# Nanobody variants against a DUF2185 protein

The target is a DUF2185 domain-containing protein from Gammaproteobacteria.

Target sequence: MKFNDNYGVYVCPHVFNQESPVFVCVRDPDGDWQFFCHDEECPENSEPHLIGVGHLTEADPSINELTTLAPNTFAERQSPEEPWLFGEIE

Starting nanobody, numbered sequentially along the chain: DVQLVESGGGLVQAGGSLRLSCAASGFTIDDYNMYWGRQAPGKGREWVSGIRTRGNLKAYASSVKGRFTISRDNAKNTLYLQMNNLKPEDTALYYCARLESPSSYSHYWGQGTQVTVSS

Backbone model:
């Protein structure tokens, strides 16, 4: 399964500006996908950008593995070459 | 000096349980994201589970989710991996790691503890 390329998702400024690959994805309670760099403070300290997810999946097809995330869950990885680890948000 | 020392491995029958420990010294375990990885014979390393400082969030590889539980005891400066319903494919050298920096993926690694699951 994969995202429709035009599906809107949120990205942190570091991912938006191509300064960092995606390291963390959160599916929030509203069901939206949020994509972040490695910086643990970035979710609270930055304004997200809304983009079509195709901008992420074209460069990194592994993002499509995240279509199955449930709301209030997250995925993380140690590098773009590593598989995702999955968890629940309390 | 940063040191990580794993223990608790051993030989166990399929369906059994083990609890691995990782005693940390030279740093405060609660200040860092901590991870368990494993390496089976003839295979590359794979990450198994992590526990993050932010929100104390826990994450697992799909192959172990529901069977393994990561935790830490800040008073003992020790990371744990509770492994239940063990399978032969869980046979591996298990090691803990500290993420050196969110930006670098450098990790401090322990020497590992062997887990062998017989059928």
């Amino acid at each position: 399964m994969k995202f429709n390329d035009n599906y809107g998702v949120y990205v942190c400024p570091h991912v938006f500006n191509q300064e960092s690959p995606v390291f963390v994805c959160v599916r929030d309670p509203d069901g939206d996908w949020q994509f972040f760099c490695h910086d643990e403070e970035c979710p609270e300290n930055s304004e997200p950008h809304l983009i079509g997810v195709g901008h992420l999946t074209e460069a990194d097809p592994s993002i499509n593995e995240l279509t199955t995330l449930a709301p209030n869950t997250f995925a993380e990885r140690q590098s773009p070459e590593e598989p995702w680890l999955f968890g629940e948000i309390e | 000096d940063v040191q990580l020392v794993e223990s608790g491995g051993g030989l166990v029958q399929a369906g059994g349980s083990l609890r691995l420990s990782c005693a940390a010294s030279g740093f405060t375990i609660d200040d860092y994201n901590m991870y368990w990885g494993r390496q089976a014979p003839g295979k590359g390393r794979e990450w198994v589970s992590g526990i993050r400082t932010r929100g104390n969030l826990k994450a697992y590889a799909s192959s172990v989710k529901g069977r393994f539980t990561i935790s830490r005891d800040n008073a003992k400066n020790t990371l744990y991996l509770q492994m239940n319903n063990l399978k032969p494919e869980d046979t591996a050298l298990y090691y803990c790691a500290r993420l050196e920096s969110p930006s670098s993926y450098s990790h401090y690694w322990g020497q590992g503890t062997q887990v062998t699951v017989s059928s």

Every structure and outcome here is computed, and none is measured.

## Variant 1

Binder Tyr35 hydrogen-bonds to target Glu76 and Gln78, Arg54 pairs with target Glu44, and Pro102 touches target His38. Suppose we change tyrosine 35 to histidine, arginine 54 to leucine and proline 102 to threonine. Would the model predict a poorer binder?

Result: Yes, a far poorer one, with no reliable pose. Losing polar partners for the target's glutamates may be responsible.

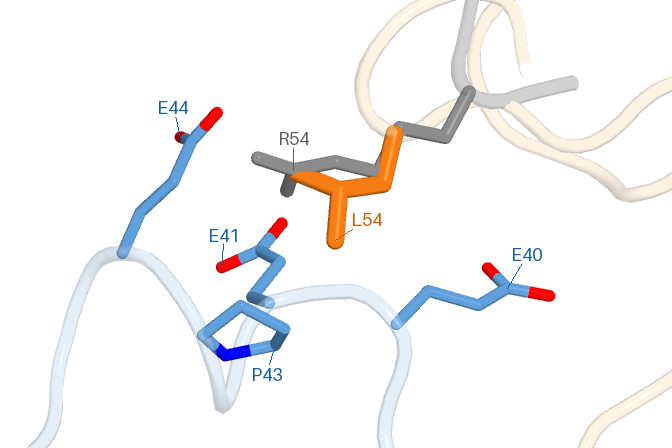
Arginine 54 (gray) to leucine (orange), with target Glu40, Glu41 and Glu44 (blue). Here and below, any dashes link polar atoms that lie close in one sampled model; only those that persist from model to model count as bonds in the text.

## Variant 2

Binder Arg52 forms salt bridges with target Glu40 and Glu76, while Pro102 and Tyr105 touch target His38 and Phe23, respectively. What happens to predicted affinity on changing arginine 52 to lysine, proline 102 to alanine and tyrosine 105 to glycine?

Result: Predicted affinity rises, and all three substitutions carry forward. Lys52 keeps both salt bridges and touches target Phe74, while Ala102 and Gly105 make no lasting contact. The contacts do not readily explain the gain.

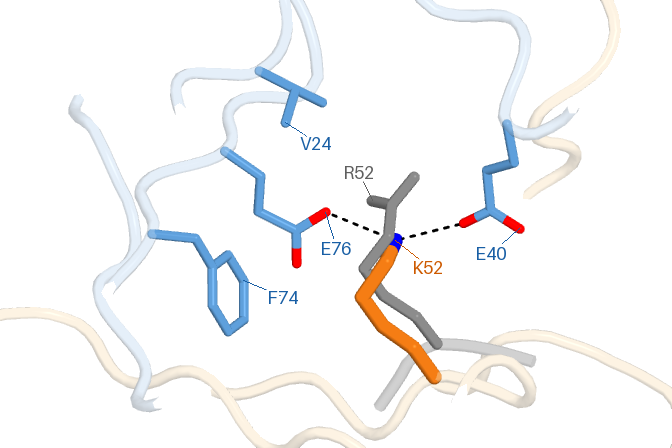
Arginine 52 to lysine, with target Glu40, Phe74 and Glu76.

## Variant 3

Binder Gly50 grazes target Leu85, and Ser101 rests on target Glu40. Should changing glycine 50 to arginine and serine 101 to tryptophan give worse predicted binding than the best design so far?

Result: Yes, it is expected to bind far worse. No dependable complex emerges, perhaps because one or both large side chains lack room.

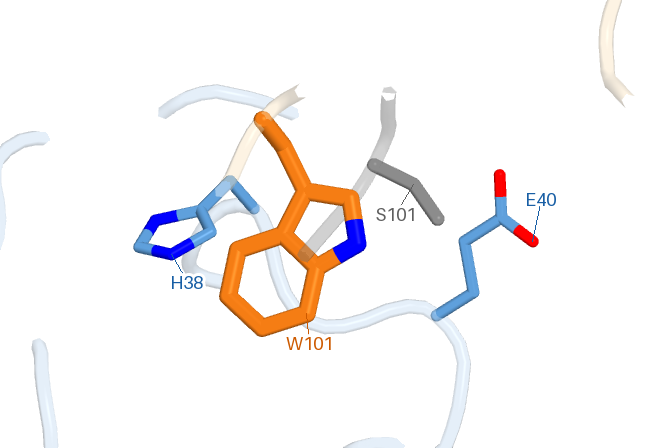
Serine 101 to tryptophan, with target His38 and Glu40.

## Variant 4

Binder Gly105 and His107, in CDR3, have no steady hold on the target. Suppose we change glycine 105 to tyrosine and histidine 107 to tyrosine. Would predicted binding suffer?

Result: No, it is predicted to improve, and both substitutions are kept. The restored Tyr105 lies against target Phe23, Ser79 and Pro80, and Tyr107 against target Gln78. This added packing probably outweighs hydrogen bonds lost elsewhere.

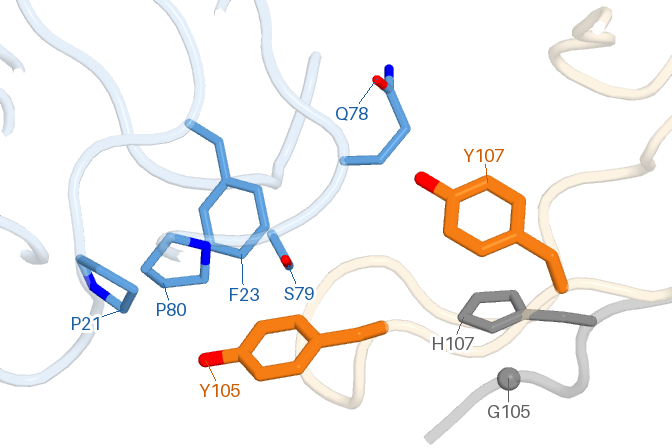
Glycine 105 and histidine 107 to tyrosine near target Phe23, Gln78 and Pro80, with the earlier binder overlaid on the new pose.

## Variant 5

Binder Lys58 skims the target strands around Phe86, Ala59 nestles against target Phe74, Glu76 and Leu85, and Ser103 touches target His38. How does predicted affinity respond to lysine 58 to phenylalanine, alanine 59 to phenylalanine and serine 103 to glutamate?

Result: Computed affinity falls sharply, and the pose is uncertain. A ring may not fit where alanine sat, and glutamate may be repelled by this acidic surface.

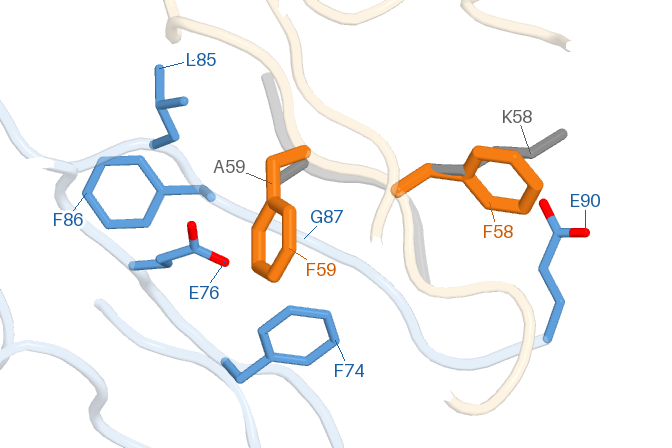
Lysine 58 and alanine 59 to phenylalanine, with target Phe74, Leu85 and Phe86.

## Variant 6

Binder Asn33 and Tyr35 hydrogen-bond to target Glu40 and Glu76, respectively, and Leu57 touches target Phe74. Should we expect worse binding from asparagine 33 to phenylalanine, tyrosine 35 to asparagine and leucine 57 to glutamate?

Result: Yes, predicted binding is far worse, with no trustworthy pose. Phenylalanine cannot replace the hydrogen bond, asparagine may be too short, and glutamate likely suits an aromatic neighbor poorly.

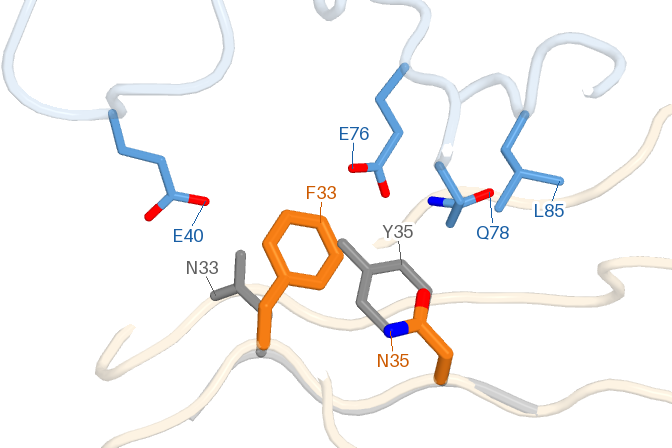
Asparagine 33 to phenylalanine and tyrosine 35 to asparagine, overlaid on the earlier pose near target Glu40 and Glu76.

## Variant 7

Binder Asn33 bonds to target Glu40, which Thr53 only brushes, and Tyr35 bonds to target Glu76. Suppose we change asparagine 33 to arginine, tyrosine 35 to phenylalanine and threonine 53 to valine. Would the modelled binder be poorer?

Result: Yes, far poorer by prediction. Arg33 forms salt bridges with both glutamates, but binder Lys52 loses its bridge to target Glu40. Val53 bonds to that glutamate through its backbone. Phe35 still touches target Gln78 but lacks the hydroxyl for Glu76, a plausible cost.

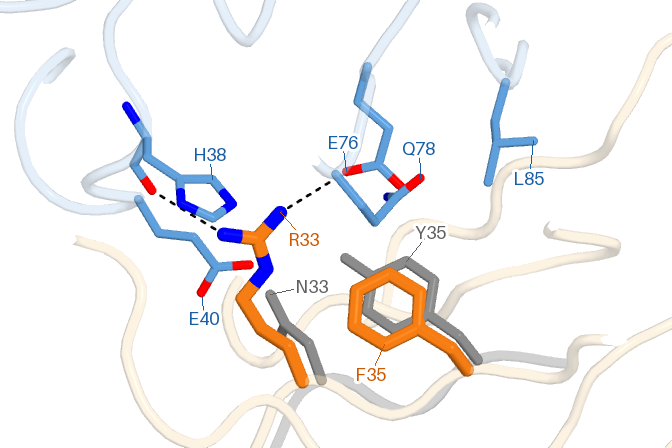
Asparagine 33 to arginine and tyrosine 35 to phenylalanine, with target Glu40, Glu76 and Gln78.

## Variant 8

Binder Tyr35 and Lys52 both engage target Glu76, and the lysine also pairs with target Glu40. What becomes of predicted affinity with tyrosine 35 to leucine and lysine 52 to asparagine?

Result: It drops steeply in the model, which cannot place the binder reliably. Removing a hydroxyl and a positive charge probably leaves these glutamates poorly matched.

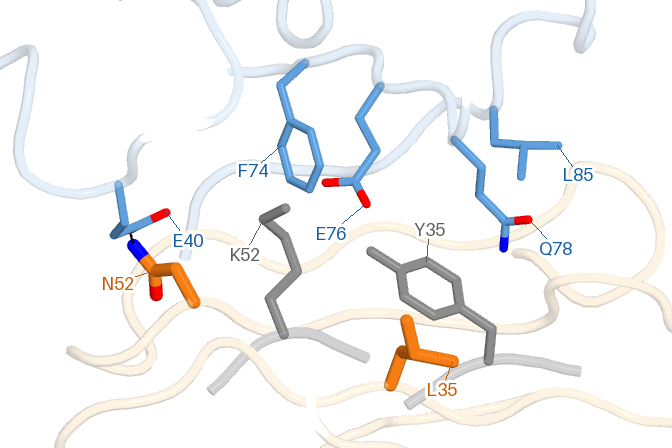
Tyrosine 35 to leucine and lysine 52 to asparagine, with target Glu40 and Glu76.

## Variant 9

Binder Asn33 hydrogen-bonds to target Glu40, and Lys52 pairs with target Glu40 and Glu76. Should asparagine 33 to tyrosine with lysine 52 to arginine be expected to bind worse than the best design so far?

Result: No, it is predicted to bind better, and both substitutions carry forward. Tyr33 rests on target Glu40 and hydrogen-bonds to the backbone there and at His38. Arg52 also bonds to the target's His38 backbone, keeping only the Glu76 salt bridge. Gripping this loop's main chain may explain the gain.

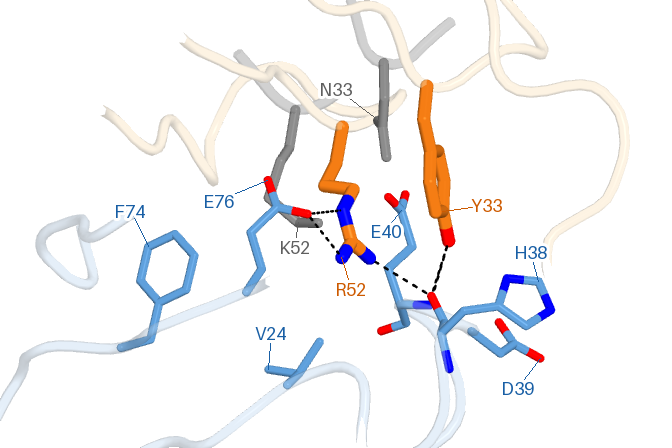
Asparagine 33 to tyrosine and lysine 52 to arginine, with target His38, Glu40 and Glu76.

## Variant 10

Binder Tyr35 bonds to target Glu76, Asn56 grazes target Glu88, and Tyr107 bonds to the backbone of target Gln78. Suppose we change tyrosine 35 to isoleucine, asparagine 56 to tyrosine and tyrosine 107 to asparagine. Would predicted binding weaken?

Result: Yes, it is predicted to weaken greatly, leaving no credible pose. Both lost rings lay against target Gln78, so their packing is probably missed too.

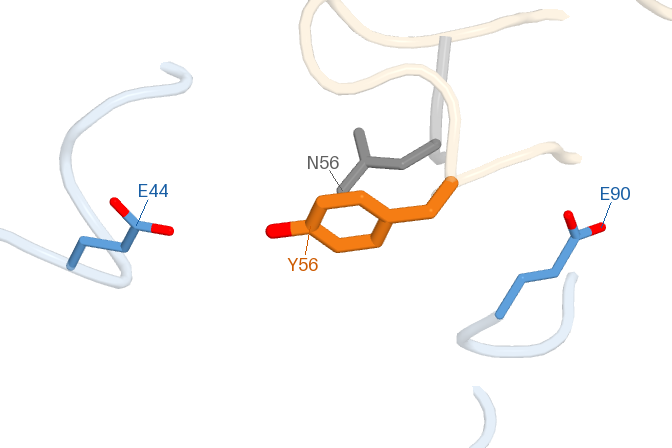
Asparagine 56 to tyrosine, with target Glu44 and Glu90.

## Variant 11

Binder Tyr35 bonds to target Glu76, and Thr53 holds target Glu40 through both backbone and side chain. What happens to computed affinity with tyrosine 35 to histidine and threonine 53 to asparagine?

Result: Predicted affinity falls a long way, and the pose is unresolved. Both replacements can hydrogen-bond, suggesting that reach and geometry matter beyond polarity.

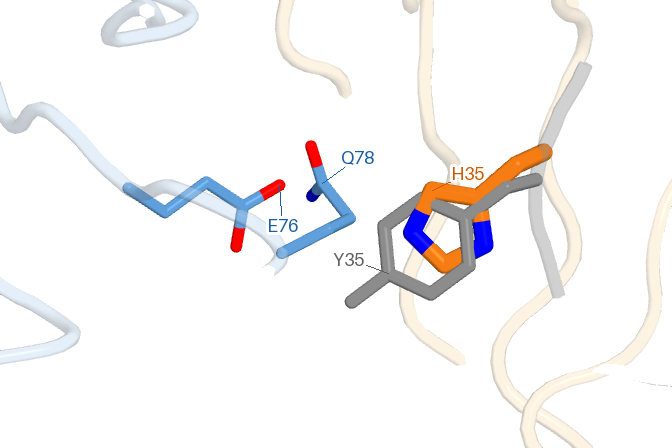
Tyrosine 35 to histidine, with target Glu76 and Gln78.

## Variant 12

Binder Tyr35 bonds to target Glu76, Gly50 brushes target Glu76 and Leu85, and Ala59 sits snugly against both. Should we expect worse binding from tyrosine 35 to lysine, glycine 50 to tyrosine and alanine 59 to phenylalanine?

Result: Yes, modelled binding is far worse, without a convincing complex. The new rings may crowd the target's strands.

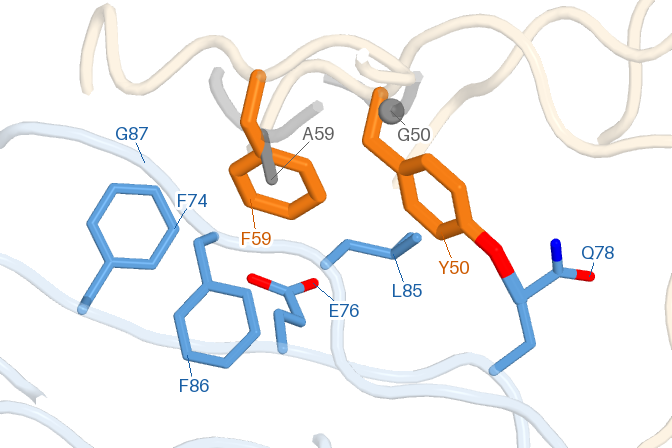
Glycine 50 to tyrosine and alanine 59 to phenylalanine, with target Phe74, Glu76 and Leu85.

## Variant 13

Binder Ala102 touches target Phe23 and His38, and Tyr105 covers target Phe23, Ser79 and Pro80. Suppose we change alanine 102 to serine and tyrosine 105 to proline. Would the model predict a poorer binder?

Result: Yes, a much poorer one. Ser102 keeps only target His38 and Pro105 only target Phe23, while binder Tyr33 and Arg52 lose their bonds to the target backbone. Altering CDR3 may thus disturb the other binding loops.

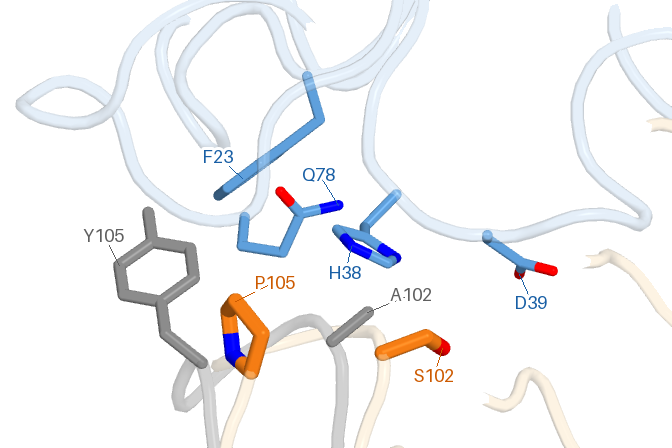
Alanine 102 to serine and tyrosine 105 to proline near target Phe23 and His38, with the earlier binder overlaid on the new pose.

## Variant 14

Binder Thr53 hydrogen-bonds to target Glu40, and Leu57 leans on target Phe74. How does predicted affinity change with threonine 53 to arginine and leucine 57 to valine?

Result: Modelled affinity falls heavily. Arg53 gains a salt bridge to target Glu40 and Val57 still reaches target Phe74, but binder Tyr35 loses target Glu76 and binder Arg52 loses its bond to target His38. The new charge pair apparently cannot compensate.

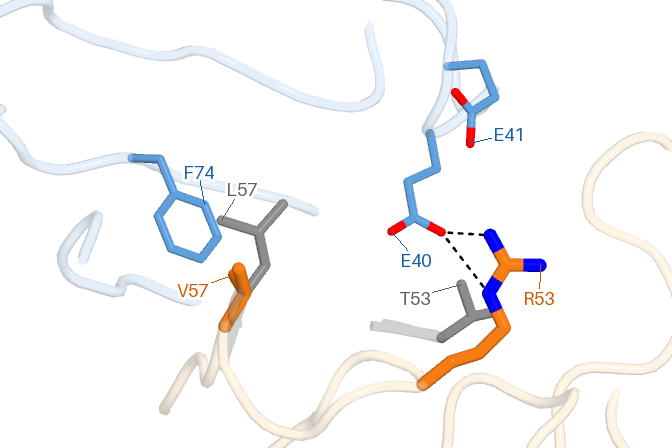
Threonine 53 to arginine and leucine 57 to valine, with target Glu40 and Phe74.

## Variant 15

Binder Tyr35 engages target Glu76 and Gln78, and Tyr105 covers target Phe23, Ser79 and Pro80. Should tyrosine 35 to arginine with tyrosine 105 to serine be expected to bind worse than the best design so far?

Result: Yes, it is predicted to bind far worse. Arg35 pairs with target Glu76, but Ser105 makes no stable contact and binder Tyr33 loses its bonds to the target backbone. Charge matching seems not to offset these losses.

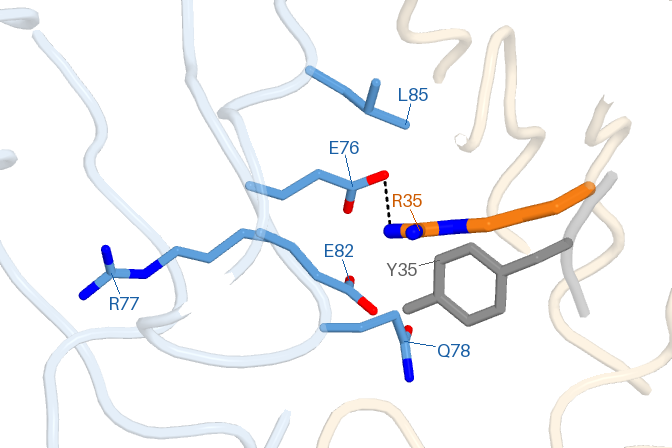
Tyrosine 35 to arginine, with target Glu76, Gln78 and Leu85.

## Variant 16

Binder Thr53 bonds to target Glu40, and Ala59 fits against target Phe74, Glu76, Leu85 and Phe86. Suppose we change threonine 53 to asparagine and alanine 59 to tryptophan. Would predicted binding be poorer?

Result: Yes, far poorer, with no reliably modelled pose. Tryptophan is probably too large for this closely packed site, though the asparagine may contribute.

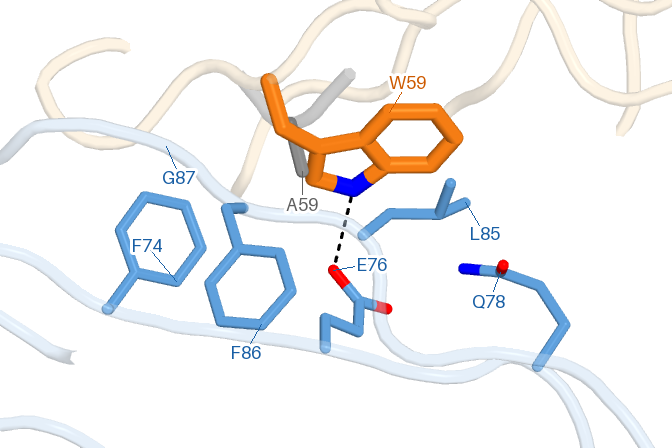
Alanine 59 to tryptophan, with target Phe74, Glu76, Leu85 and Phe86.

## Variant 17

Binder Tyr105 lies on target Phe23, Ser79 and Pro80, and Tyr107 holds target Gln78. What happens to predicted affinity with tyrosine 105 to proline and tyrosine 107 to alanine?

Result: Computed affinity drops sharply. Pro105 only skims the target and Ala107 has no steady partner, so lost aromatic packing is the likely cause.

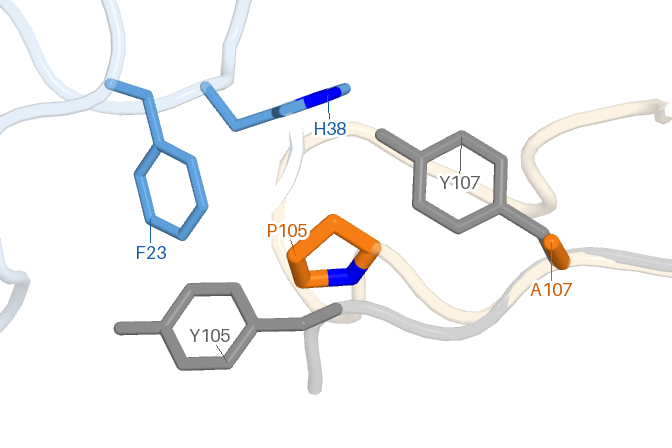
Tyrosine 105 to proline and tyrosine 107 to alanine near target Phe23 and His38, with the earlier binder overlaid on the new pose.

## Which design ranks highest?

Variant 9 does, with predicted binding far better than the start. Its net substitutions are asparagine 33 to tyrosine, proline 102 to alanine and histidine 107 to tyrosine.

Final sequence: DVQLVESGGGLVQAGGSLRLSCAASGFTIDDYYMYWGRQAPGKGREWVSGIRTRGNLKAYASSVKGRFTISRDNAKNTLYLQMNNLKPEDTALYYCARLESASSYSYYWGQGTQVTVSS

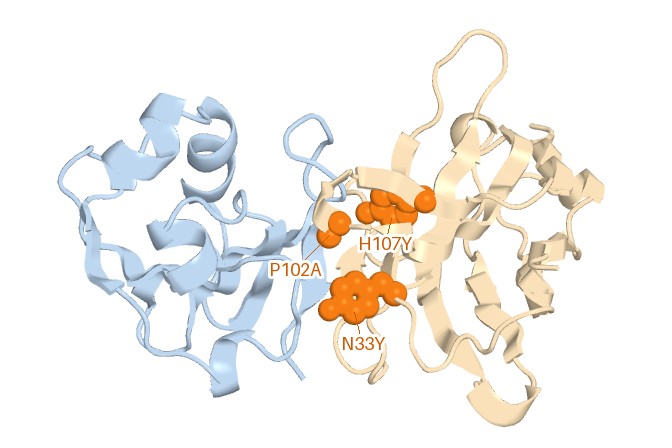
The final complex, with the target pale blue, the binder pale orange and side chains differing from the start as orange spheres.

## What does this target want from a binder?

Substitutions always came in groups, so individual roles are inferred. Against the target's acidic patch, the predictions favor well-placed hydrogen-bond donors: binder Tyr33 and Thr53 for target Glu40, and binder Tyr35 and a positive residue at 52 for target Glu76.

Against the target's strands around Phe74 and Leu85, they favor small binder residues at 50 and 59, with hydrophobic Trp47 and Leu57 alongside and a backbone bond from binder Tyr60 to target Phe86. In CDR3, they favor alanine at 102 and tyrosines at 105 and 107, covering target Phe23 and Gln78 to Pro80, although one improved variant lacked Tyr105.

The predictions argue against replacing binder Tyr35 or Thr53, adding bulk at 50 or 59, placing proline at 105, or trading established hydrogen bonds and packing for extra salt bridges.